Biochemist: The target is methionine--tRNA ligase from the TACK group, with this sequence: MSNITYDDFAKLDLRVAKIIETEPIPGKSRIIKGTIDLGDDKRDVIIGGAQYYQPEDLVGKTVIVIANLEPKKMAGVESNAMLLAADVDDKPFWLTVNEDVPLGSPIK

The starting binder is this nanobody, with residues numbered sequentially along each chain: QLQLVESGGGLVQAGGSMRLSCAASGSIRYATMGWHRQAPGKQRELVAAIDPGGTEYDDSVKGRFTISRDNTKNTVYLQMNSLKVEDTAVYYCARERFLYAEFIYYWGQGTQVTVSS

Structure prediction before any mutation:
Amino acid sequence: MSNITYDDFAKLDLRVAKIIETEPIPGKSRIIKGTIDLGDDKRDVIIGGAQYYQPEDLVGKTVIVIANLEPKKMAGVESNAMLLAADVDDKPFWLTVNEDVPLGSPIK
Amino acid sequence: QLQLVESGGGLVQAGGSMRLSCAASGSIRYATMGWHRQAPGKQRELVAAIDPGGTEYDDSVKGRFTISRDNTKNTVYLQMNSLKVEDTAVYYCARERFLYAEFIYYWGQGTQVTVSS
């Protein structure tokens, strides 16, 4: 794996967000629809790893997202953001912050 | 890089049994693993899948095939009983990942299962 420049890193729009709602996706057991609050914006996202967690484990959780991904549509849900997670054998452990901070706060 | 290596295939008489193994080069503790098969001239199709939440089977193999795993050996198994000629195919081990609105599959090399009448 080669090094990247800071300019490469700076292209990422990483922000603090909160999962404010989740909704089952019909016929899908491994993904769930989430709504995230970015402070000045709310978006739908597709959240992987639904087989490992209950919806109540997700709602209210403060997370870190990348907010500038190219849009993709899956199972009737359009997503242009993704929750960041530690990936332990395909199980996501979502990144968060150690104290309450404003939603939409940038990550550096 | 994750590697998946299937073994246990071969020739078997109809009505017989066979056990396939898939050894992974790393941990599969939380993984979604599966067996797929591809008969000559046909598309690859799911046979069975297993994740921490349970198992899933294609209707054509329910009651005859059992998927299981041993996380301490990083190995997935497919026990195939009451084999039929139509079960003849190359069987592939797979690991499923979900990456940004997309399911991605990592495949083994496949192992041939031939069921003779």

Structural biologist: All structures and binding effects here are model predictions, so experiments might show something different.

Biochemist: Could changing the binder's alanine 31 to serine weaken the interaction with the target?

Structural biologist: Unlikely; it is predicted to strengthen it. Ala31, in CDR1, makes a backbone-to-backbone hydrogen bond with target Asp89. Serine keeps that, and its hydroxyl adds bonds to target Asp90 and the Asp89 backbone, though binder Arg97 stops resting against Asp90. A small hydrogen-bond donor seems to suit this acidic loop. Ser31 is carried forward.

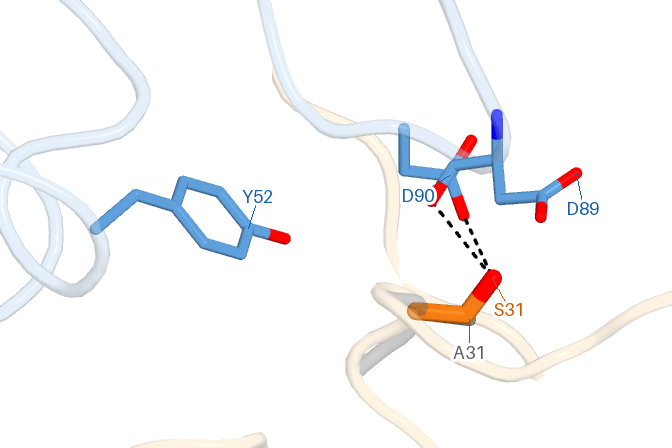
Alanine 31 to serine, with the old side chain in gray, the new one in orange, and target Tyr52, Asp89 and Asp90 in blue. Throughout, dashed lines are the polar contacts of just the one model drawn; some don't hold up in repeat predictions, and the text doesn't count them.

Biochemist: Tyrosine 30 to phenylalanine: good idea or bad idea for binding?

Structural biologist: Neither, really; predicted binding holds steady. Either ring at this CDR1 position lies against target Val88, Asp89 and Lys91, and the backbone still hydrogen-bonds to target Tyr52. The hydroxyl looks dispensable, but a tie leaves the best design so far unchanged.

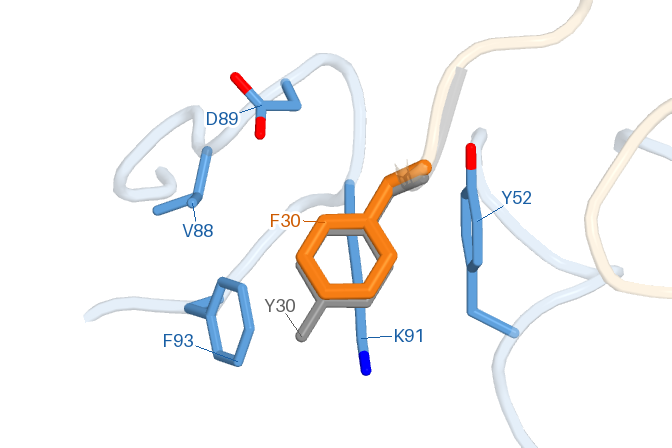
Tyrosine 30 to phenylalanine, beside target Tyr52, Val88, Asp89 and Lys91.

Biochemist: If glutamate 56 to glutamine went into the binder, would the complex be more or less stable?

Structural biologist: About equally stable, by prediction. This CDR2 residue trades a salt bridge with target Arg30 for a hydrogen bond to target Ser29, which may compensate. Glu56 stays.

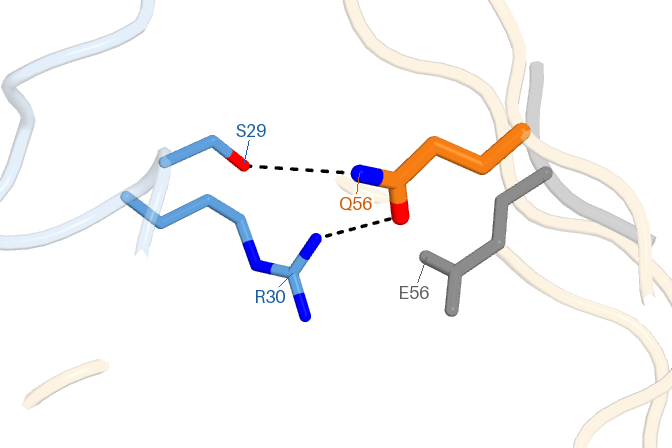
Glutamate 56 to glutamine, near target Ser29 and Arg30.

Biochemist: Could glutamate 96 to methionine weaken the interaction?

Structural biologist: Unlikely; it is expected to stay similar. Glu96, in CDR3, leans on target Arg30 and forms a salt bridge with it. Methionine only grazes target Asp90, against which binder Arg97 settles again. Perhaps binder Asp51 and Glu56 give Arg30 enough acidic partners. Glu96 is retained.

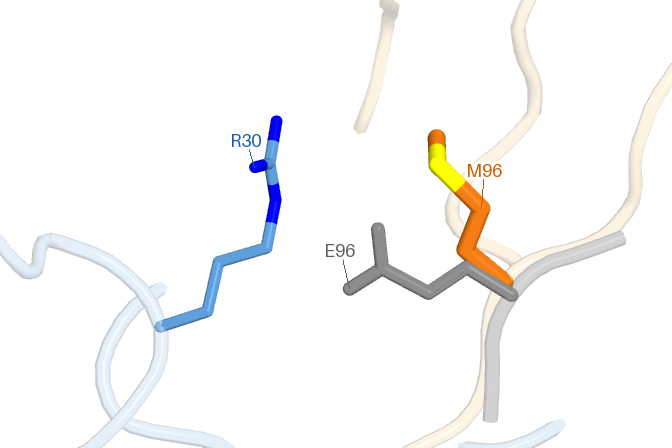
Glutamate 96 to methionine, with target Arg30.

Biochemist: Is serine 27 to methionine a good or bad idea?

Structural biologist: A bad one; predicted binding drops. Ser27, in CDR1, hydrogen-bonds to target Asp89, whereas methionine just lies against it. Yet binder Arg29, Tyr30 and Ser31 gain hydrogen bonds to Asp89, so the contacts don't readily explain the drop. Methionine is not kept.

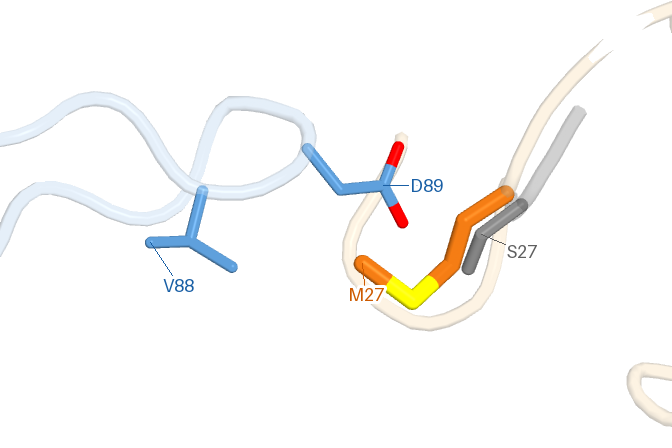
Serine 27 to methionine, beside target Val88 and Asp89.

Biochemist: With serine 31 to asparagine, would the complex be more or less stable?

Structural biologist: Less stable, in the prediction. Serine bonds to target Asp89 and Asp90, while the asparagine variant cannot be placed reliably, leaving its contacts unknown. The amide may be too large for this spot. Ser31 stays.

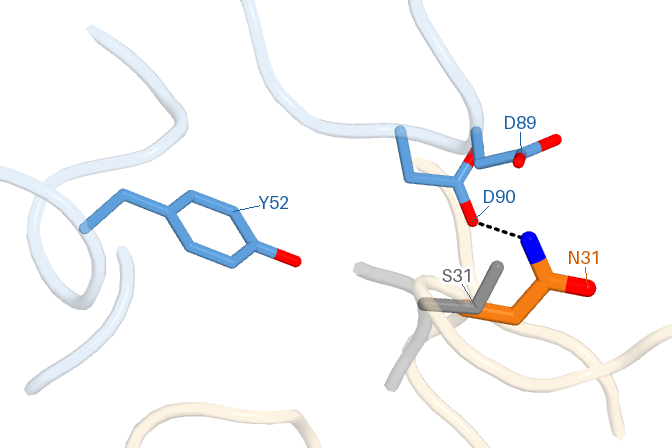
Serine 31 to asparagine, with target Tyr52, Asp89 and Asp90.

Biochemist: Could tyrosine 30 to lysine weaken the interaction?

Structural biologist: Yes, it is predicted to weaken it greatly. Tyrosine rests on target Val88, Asp89 and Lys91, and with lysine no trustworthy arrangement emerges. A charge may be costly to tuck against the valine and the hydrocarbon stem of Lys91. Tyr30 remains.

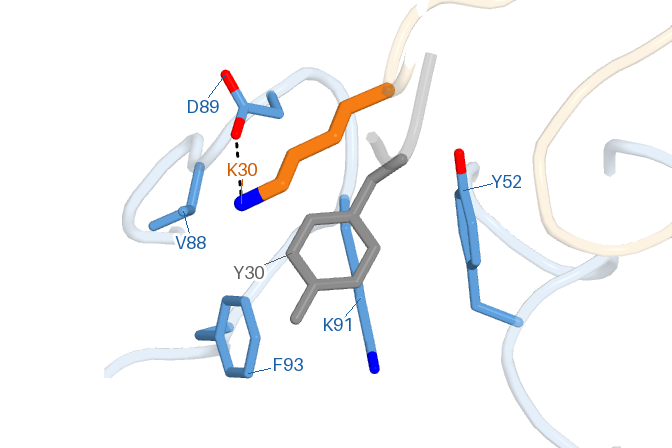
Tyrosine 30 to lysine, with target Val88, Asp89, Lys91 and Phe93.

Biochemist: And tyrosine 30 to aspartate: good idea or bad?

Structural biologist: Bad; computed binding falls steeply, and the replacement is dropped. The ring that meets target Val88 and Lys91 is gone, and the binder's position is again uncertain. Repulsion from target Asp89 could contribute, but the site appears to disfavor either charge.

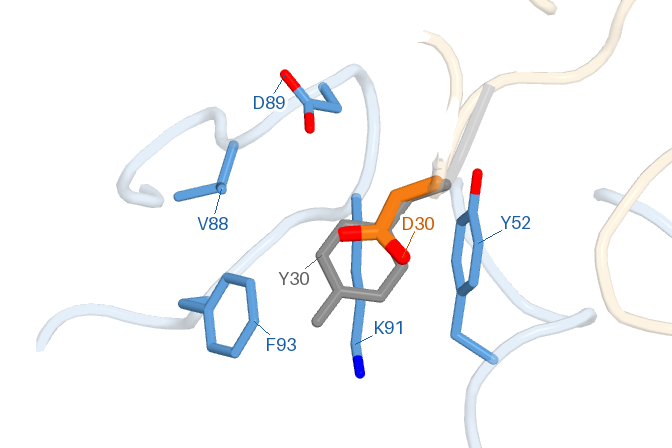
Tyrosine 30 to aspartate, overlaid on the earlier design's pose, with target Val88, Asp89 and Lys91.

Biochemist: Would tyrosine 30 to serine make the complex more or less stable?

Structural biologist: It is modelled as about equally stable. Serine keeps the backbone bond to target Tyr52 and touches Asp89, but no longer reaches Val88 or Lys91. Binder Ser27 and Ser31 lose their bonds to Asp89, while binder Arg97 regains packing against target Asp90. So charge, more than the missing ring, probably explains the previous two rounds. Tyr30 stays.

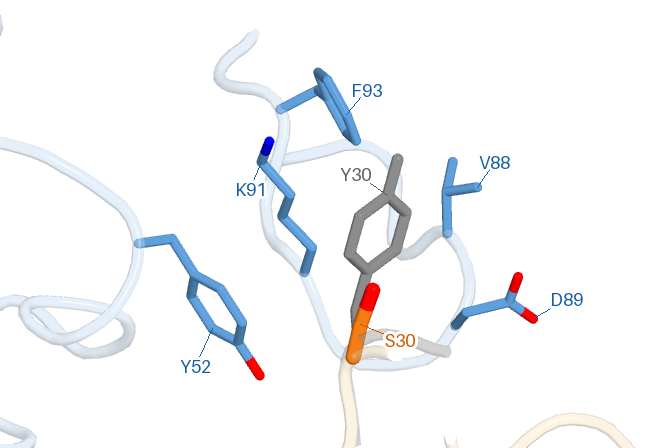
Tyrosine 30 to serine, beside target Tyr52, Val88, Asp89 and Lys91.

Biochemist: Could alanine 101 to tryptophan weaken binding?

Structural biologist: Yes, the predicted loss is large. Ala101, in CDR3, sits against target Lys72, and the tryptophan variant finds no dependable fit. There is probably no room for so bulky a ring, and alanine is retained.

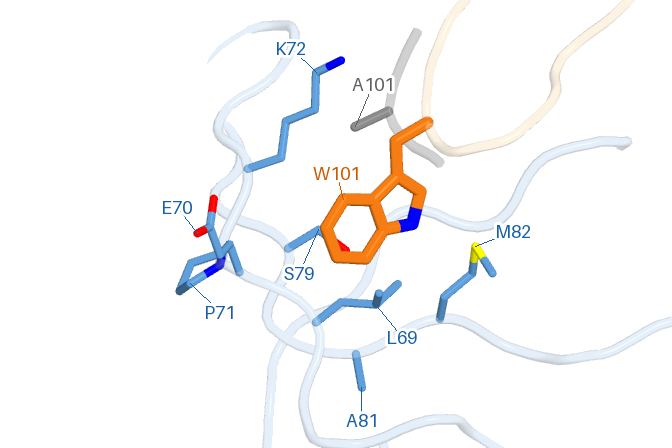
Alanine 101 to tryptophan, with target Leu69, Lys72, Ser79 and Met82.

Biochemist: Proline 52 to valine: good or bad for binding?

Structural biologist: Good; predicted affinity rises. Pro52, in the binder's CDR2, touches target Tyr52, and valine reaches both that residue and Gln51 in the same helix. Binder Ser31 loses its bonds to the target's Asp89 backbone. The gain may come from better packing or from freeing the loop of proline's constraint. Val52 joins Ser31 in the best design so far.

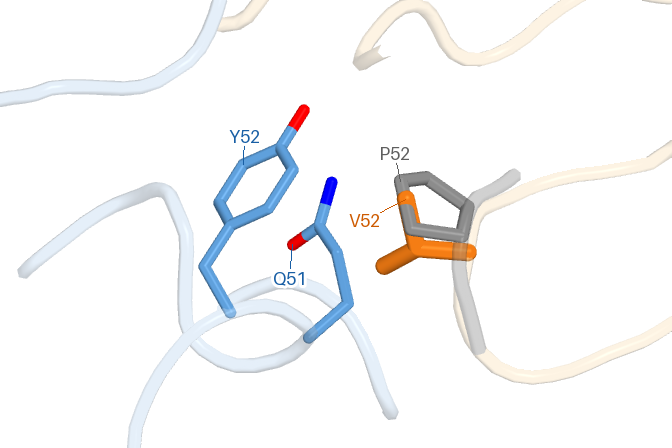
Proline 52 to valine, beside target Gln51 and Tyr52.

Biochemist: If valine 52 to tyrosine went in, would the complex be more or less stable?

Structural biologist: About equally stable, as computed. The new ring meets target Tyr52 but not Gln51, and binder Ser31 recovers its backbone bond with target Asp89. The Gln51 contact thus seems optional. Val52 stays.

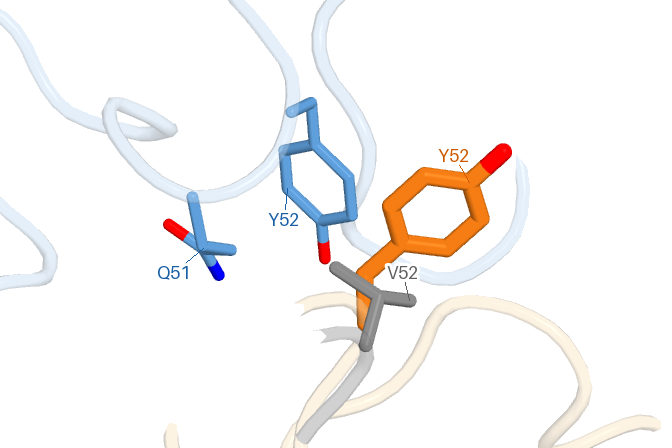
Valine 52 to tyrosine, beside target Gln51 and Tyr52.

Biochemist: Could alanine 49 to glycine weaken the interaction?

Structural biologist: Unlikely; predicted binding is similar. Ala49, in CDR2, only brushes target Arg30, and glycine makes no lasting contact, so there is apparently little to lose. Ala49 remains.

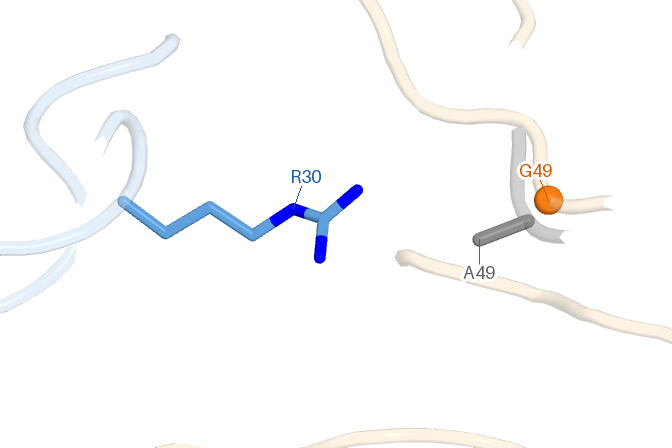
Alanine 49 to glycine, with target Arg30.

Biochemist: Serine 31 to glutamate: good idea or bad?

Structural biologist: Bad; modelled binding drops sharply. Serine nestles against target Asp90 and hydrogen-bonds to it, while the glutamate variant has no reliable placement. A longer, negative side chain is plausibly repelled by target Asp89 and Asp90. Ser31 is kept.

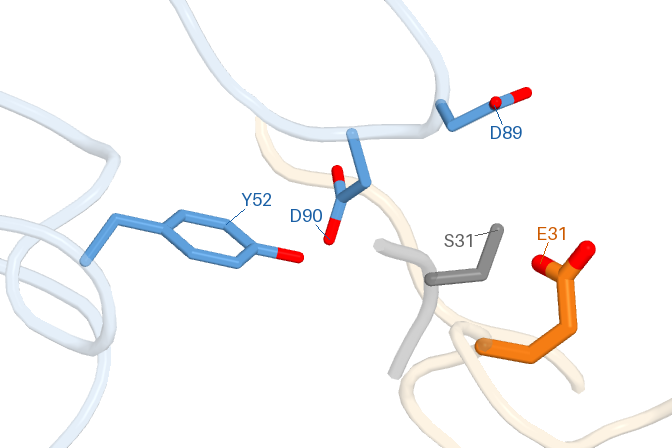
Serine 31 to glutamate, with target Tyr52, Asp89 and Asp90.

Biochemist: Would arginine 95 to alanine leave the complex more or less stable?

Structural biologist: Far less stable, by prediction. Arg95, in CDR3, forms a salt bridge with target Asp90. Alanine cannot, and its complex is too uncertain to describe. That suggests the charge pair is an anchor, and Arg95 stays.

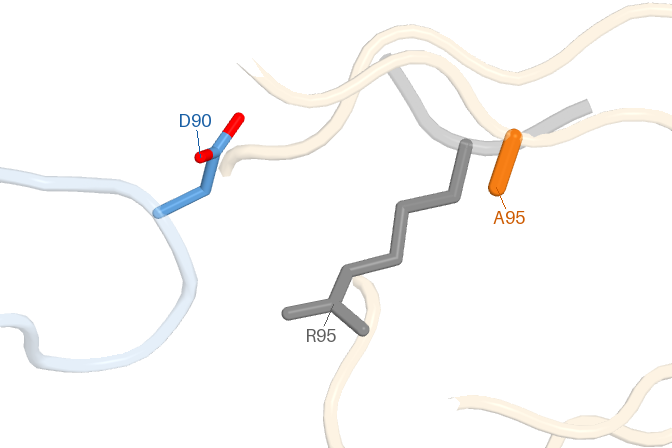
Arginine 95 to alanine, with target Asp90.

Biochemist: Could phenylalanine 98 to leucine weaken the interaction?

Structural biologist: Yes, it is expected to. Phe98, in CDR3, covers target Ile31, Ile46 and Gly48. Leucine touches Ile31 and Met74 instead, and binder Ala101 shifts from target Lys72 to Met74. The broad ring probably covers these nonpolar strand residues better. Phe98 remains.

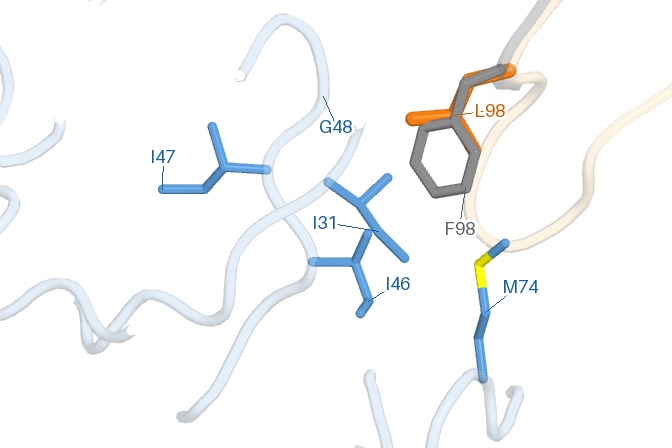
Phenylalanine 98 to leucine, among target Ile31, Ile46, Gly48 and Met74.

Biochemist: Is serine 31 to threonine good or bad for binding?

Structural biologist: Bad; predicted binding drops. Threonine still touches target Asp90 but lacks serine's hydrogen bond to it, while binder Arg97 gains packing there. The added methyl group may fit poorly against the loop. Ser31 stays.

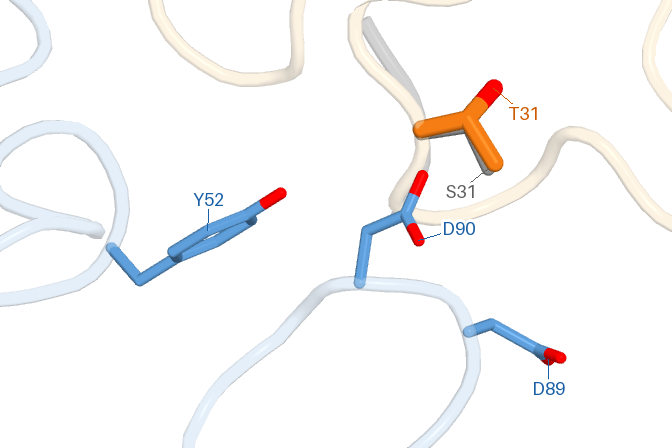
Serine 31 to threonine, beside target Tyr52, Asp89 and Asp90.

Biochemist: With serine 27 to asparagine, would the complex be more or less stable?

Structural biologist: More stable, the prediction says. Serine's hydrogen bond to target Asp89 gives way to packing against that residue. Methionine makes the same exchange and fares worse, so these contacts don't explain the gain, though a compact polar side chain may suit the acidic surroundings better than a long oily one. Asn27 is carried forward.

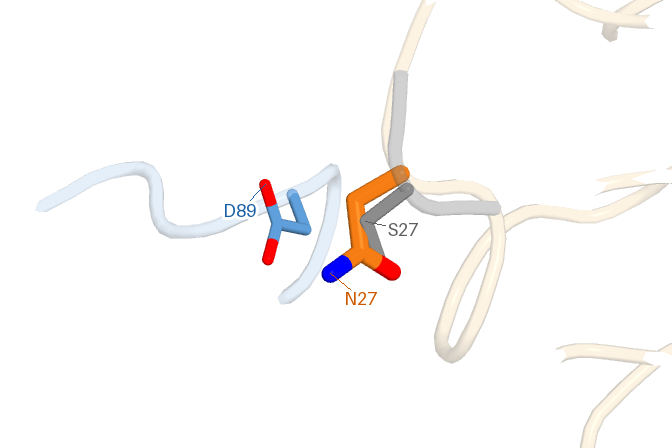
Serine 27 to asparagine, beside target Asp89.

Biochemist: With Asn27 in place, could serine 31 to threonine weaken the interaction?

Structural biologist: Yes, and here the predicted loss is large. Threonine keeps serine's hydrogen bond to target Asp90 and also presses against it, so the contacts offer no clear cause. Every larger residue tried here fares worse than serine, which suggests limited room. Ser31 is retained.

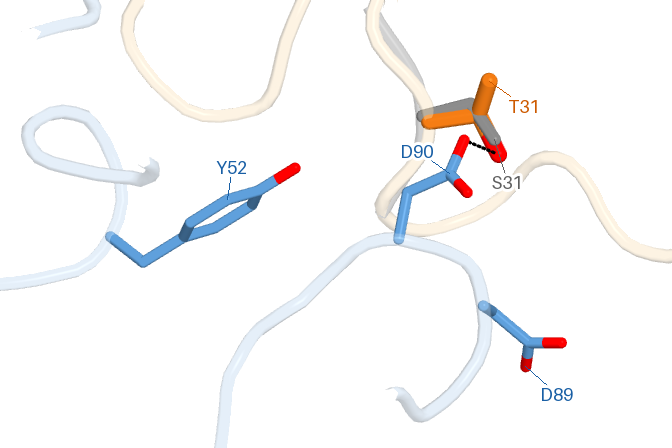
Serine 31 to threonine, with target Tyr52, Asp89 and Asp90.

Biochemist: Which design comes out best overall?

Structural biologist: The one combining serine 27 to asparagine, alanine 31 to serine and proline 52 to valine. It is predicted to bind far better than the start, with moderate confidence in its modelled interface. Its sequence is: QLQLVESGGGLVQAGGSMRLSCAASGNIRYSTMGWHRQAPGKQRELVAAIDVGGTEYDDSVKGRFTISRDNTKNTVYLQMNSLKVEDTAVYYCARERFLYAEFIYYWGQGTQVTVSS

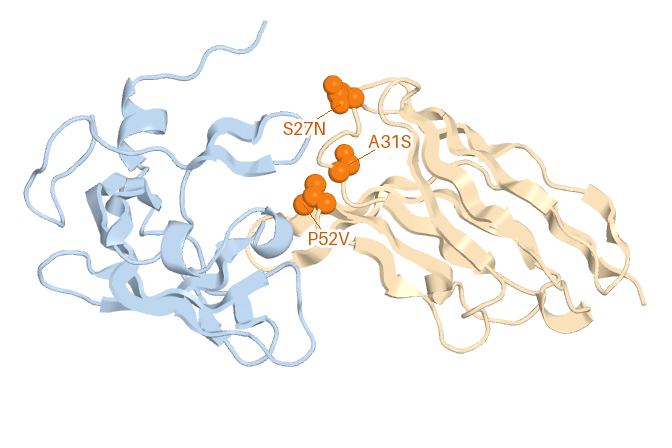
The whole final complex, with the target in pale blue, the binder in pale orange, and side chains that differ from the start as orange spheres.

Biochemist: So what does this target want from a binder?

Structural biologist: Around the target's acidic Asp87, Asp89 and Asp90, the predictions favor positive charges and compact polar groups. Binder Arg29, Arg95 and Arg97 form salt bridges there, with serine preferred at 31 and asparagine at 27. Binder position 30 accepts the uncharged tyrosine, phenylalanine or serine, and at 52 valine or tyrosine suits the target helix better than proline.

In CDR3, the predictions favor aromatic Phe98 over the target's Ile31, Ile46 and Gly48 patch, and a small residue at 101. Binder Tyr100 and Phe103 add packing and Glu102 pairs with target Lys72, though no round tests them. Target Arg30 is met by binder Asp51, Glu56 and Glu96, and either glutamate alone seems replaceable.

The predictions argue against a charge at binder position 30, anything larger than serine at 31, methionine at 27, leucine at 98, tryptophan at 101, and giving up Arg95.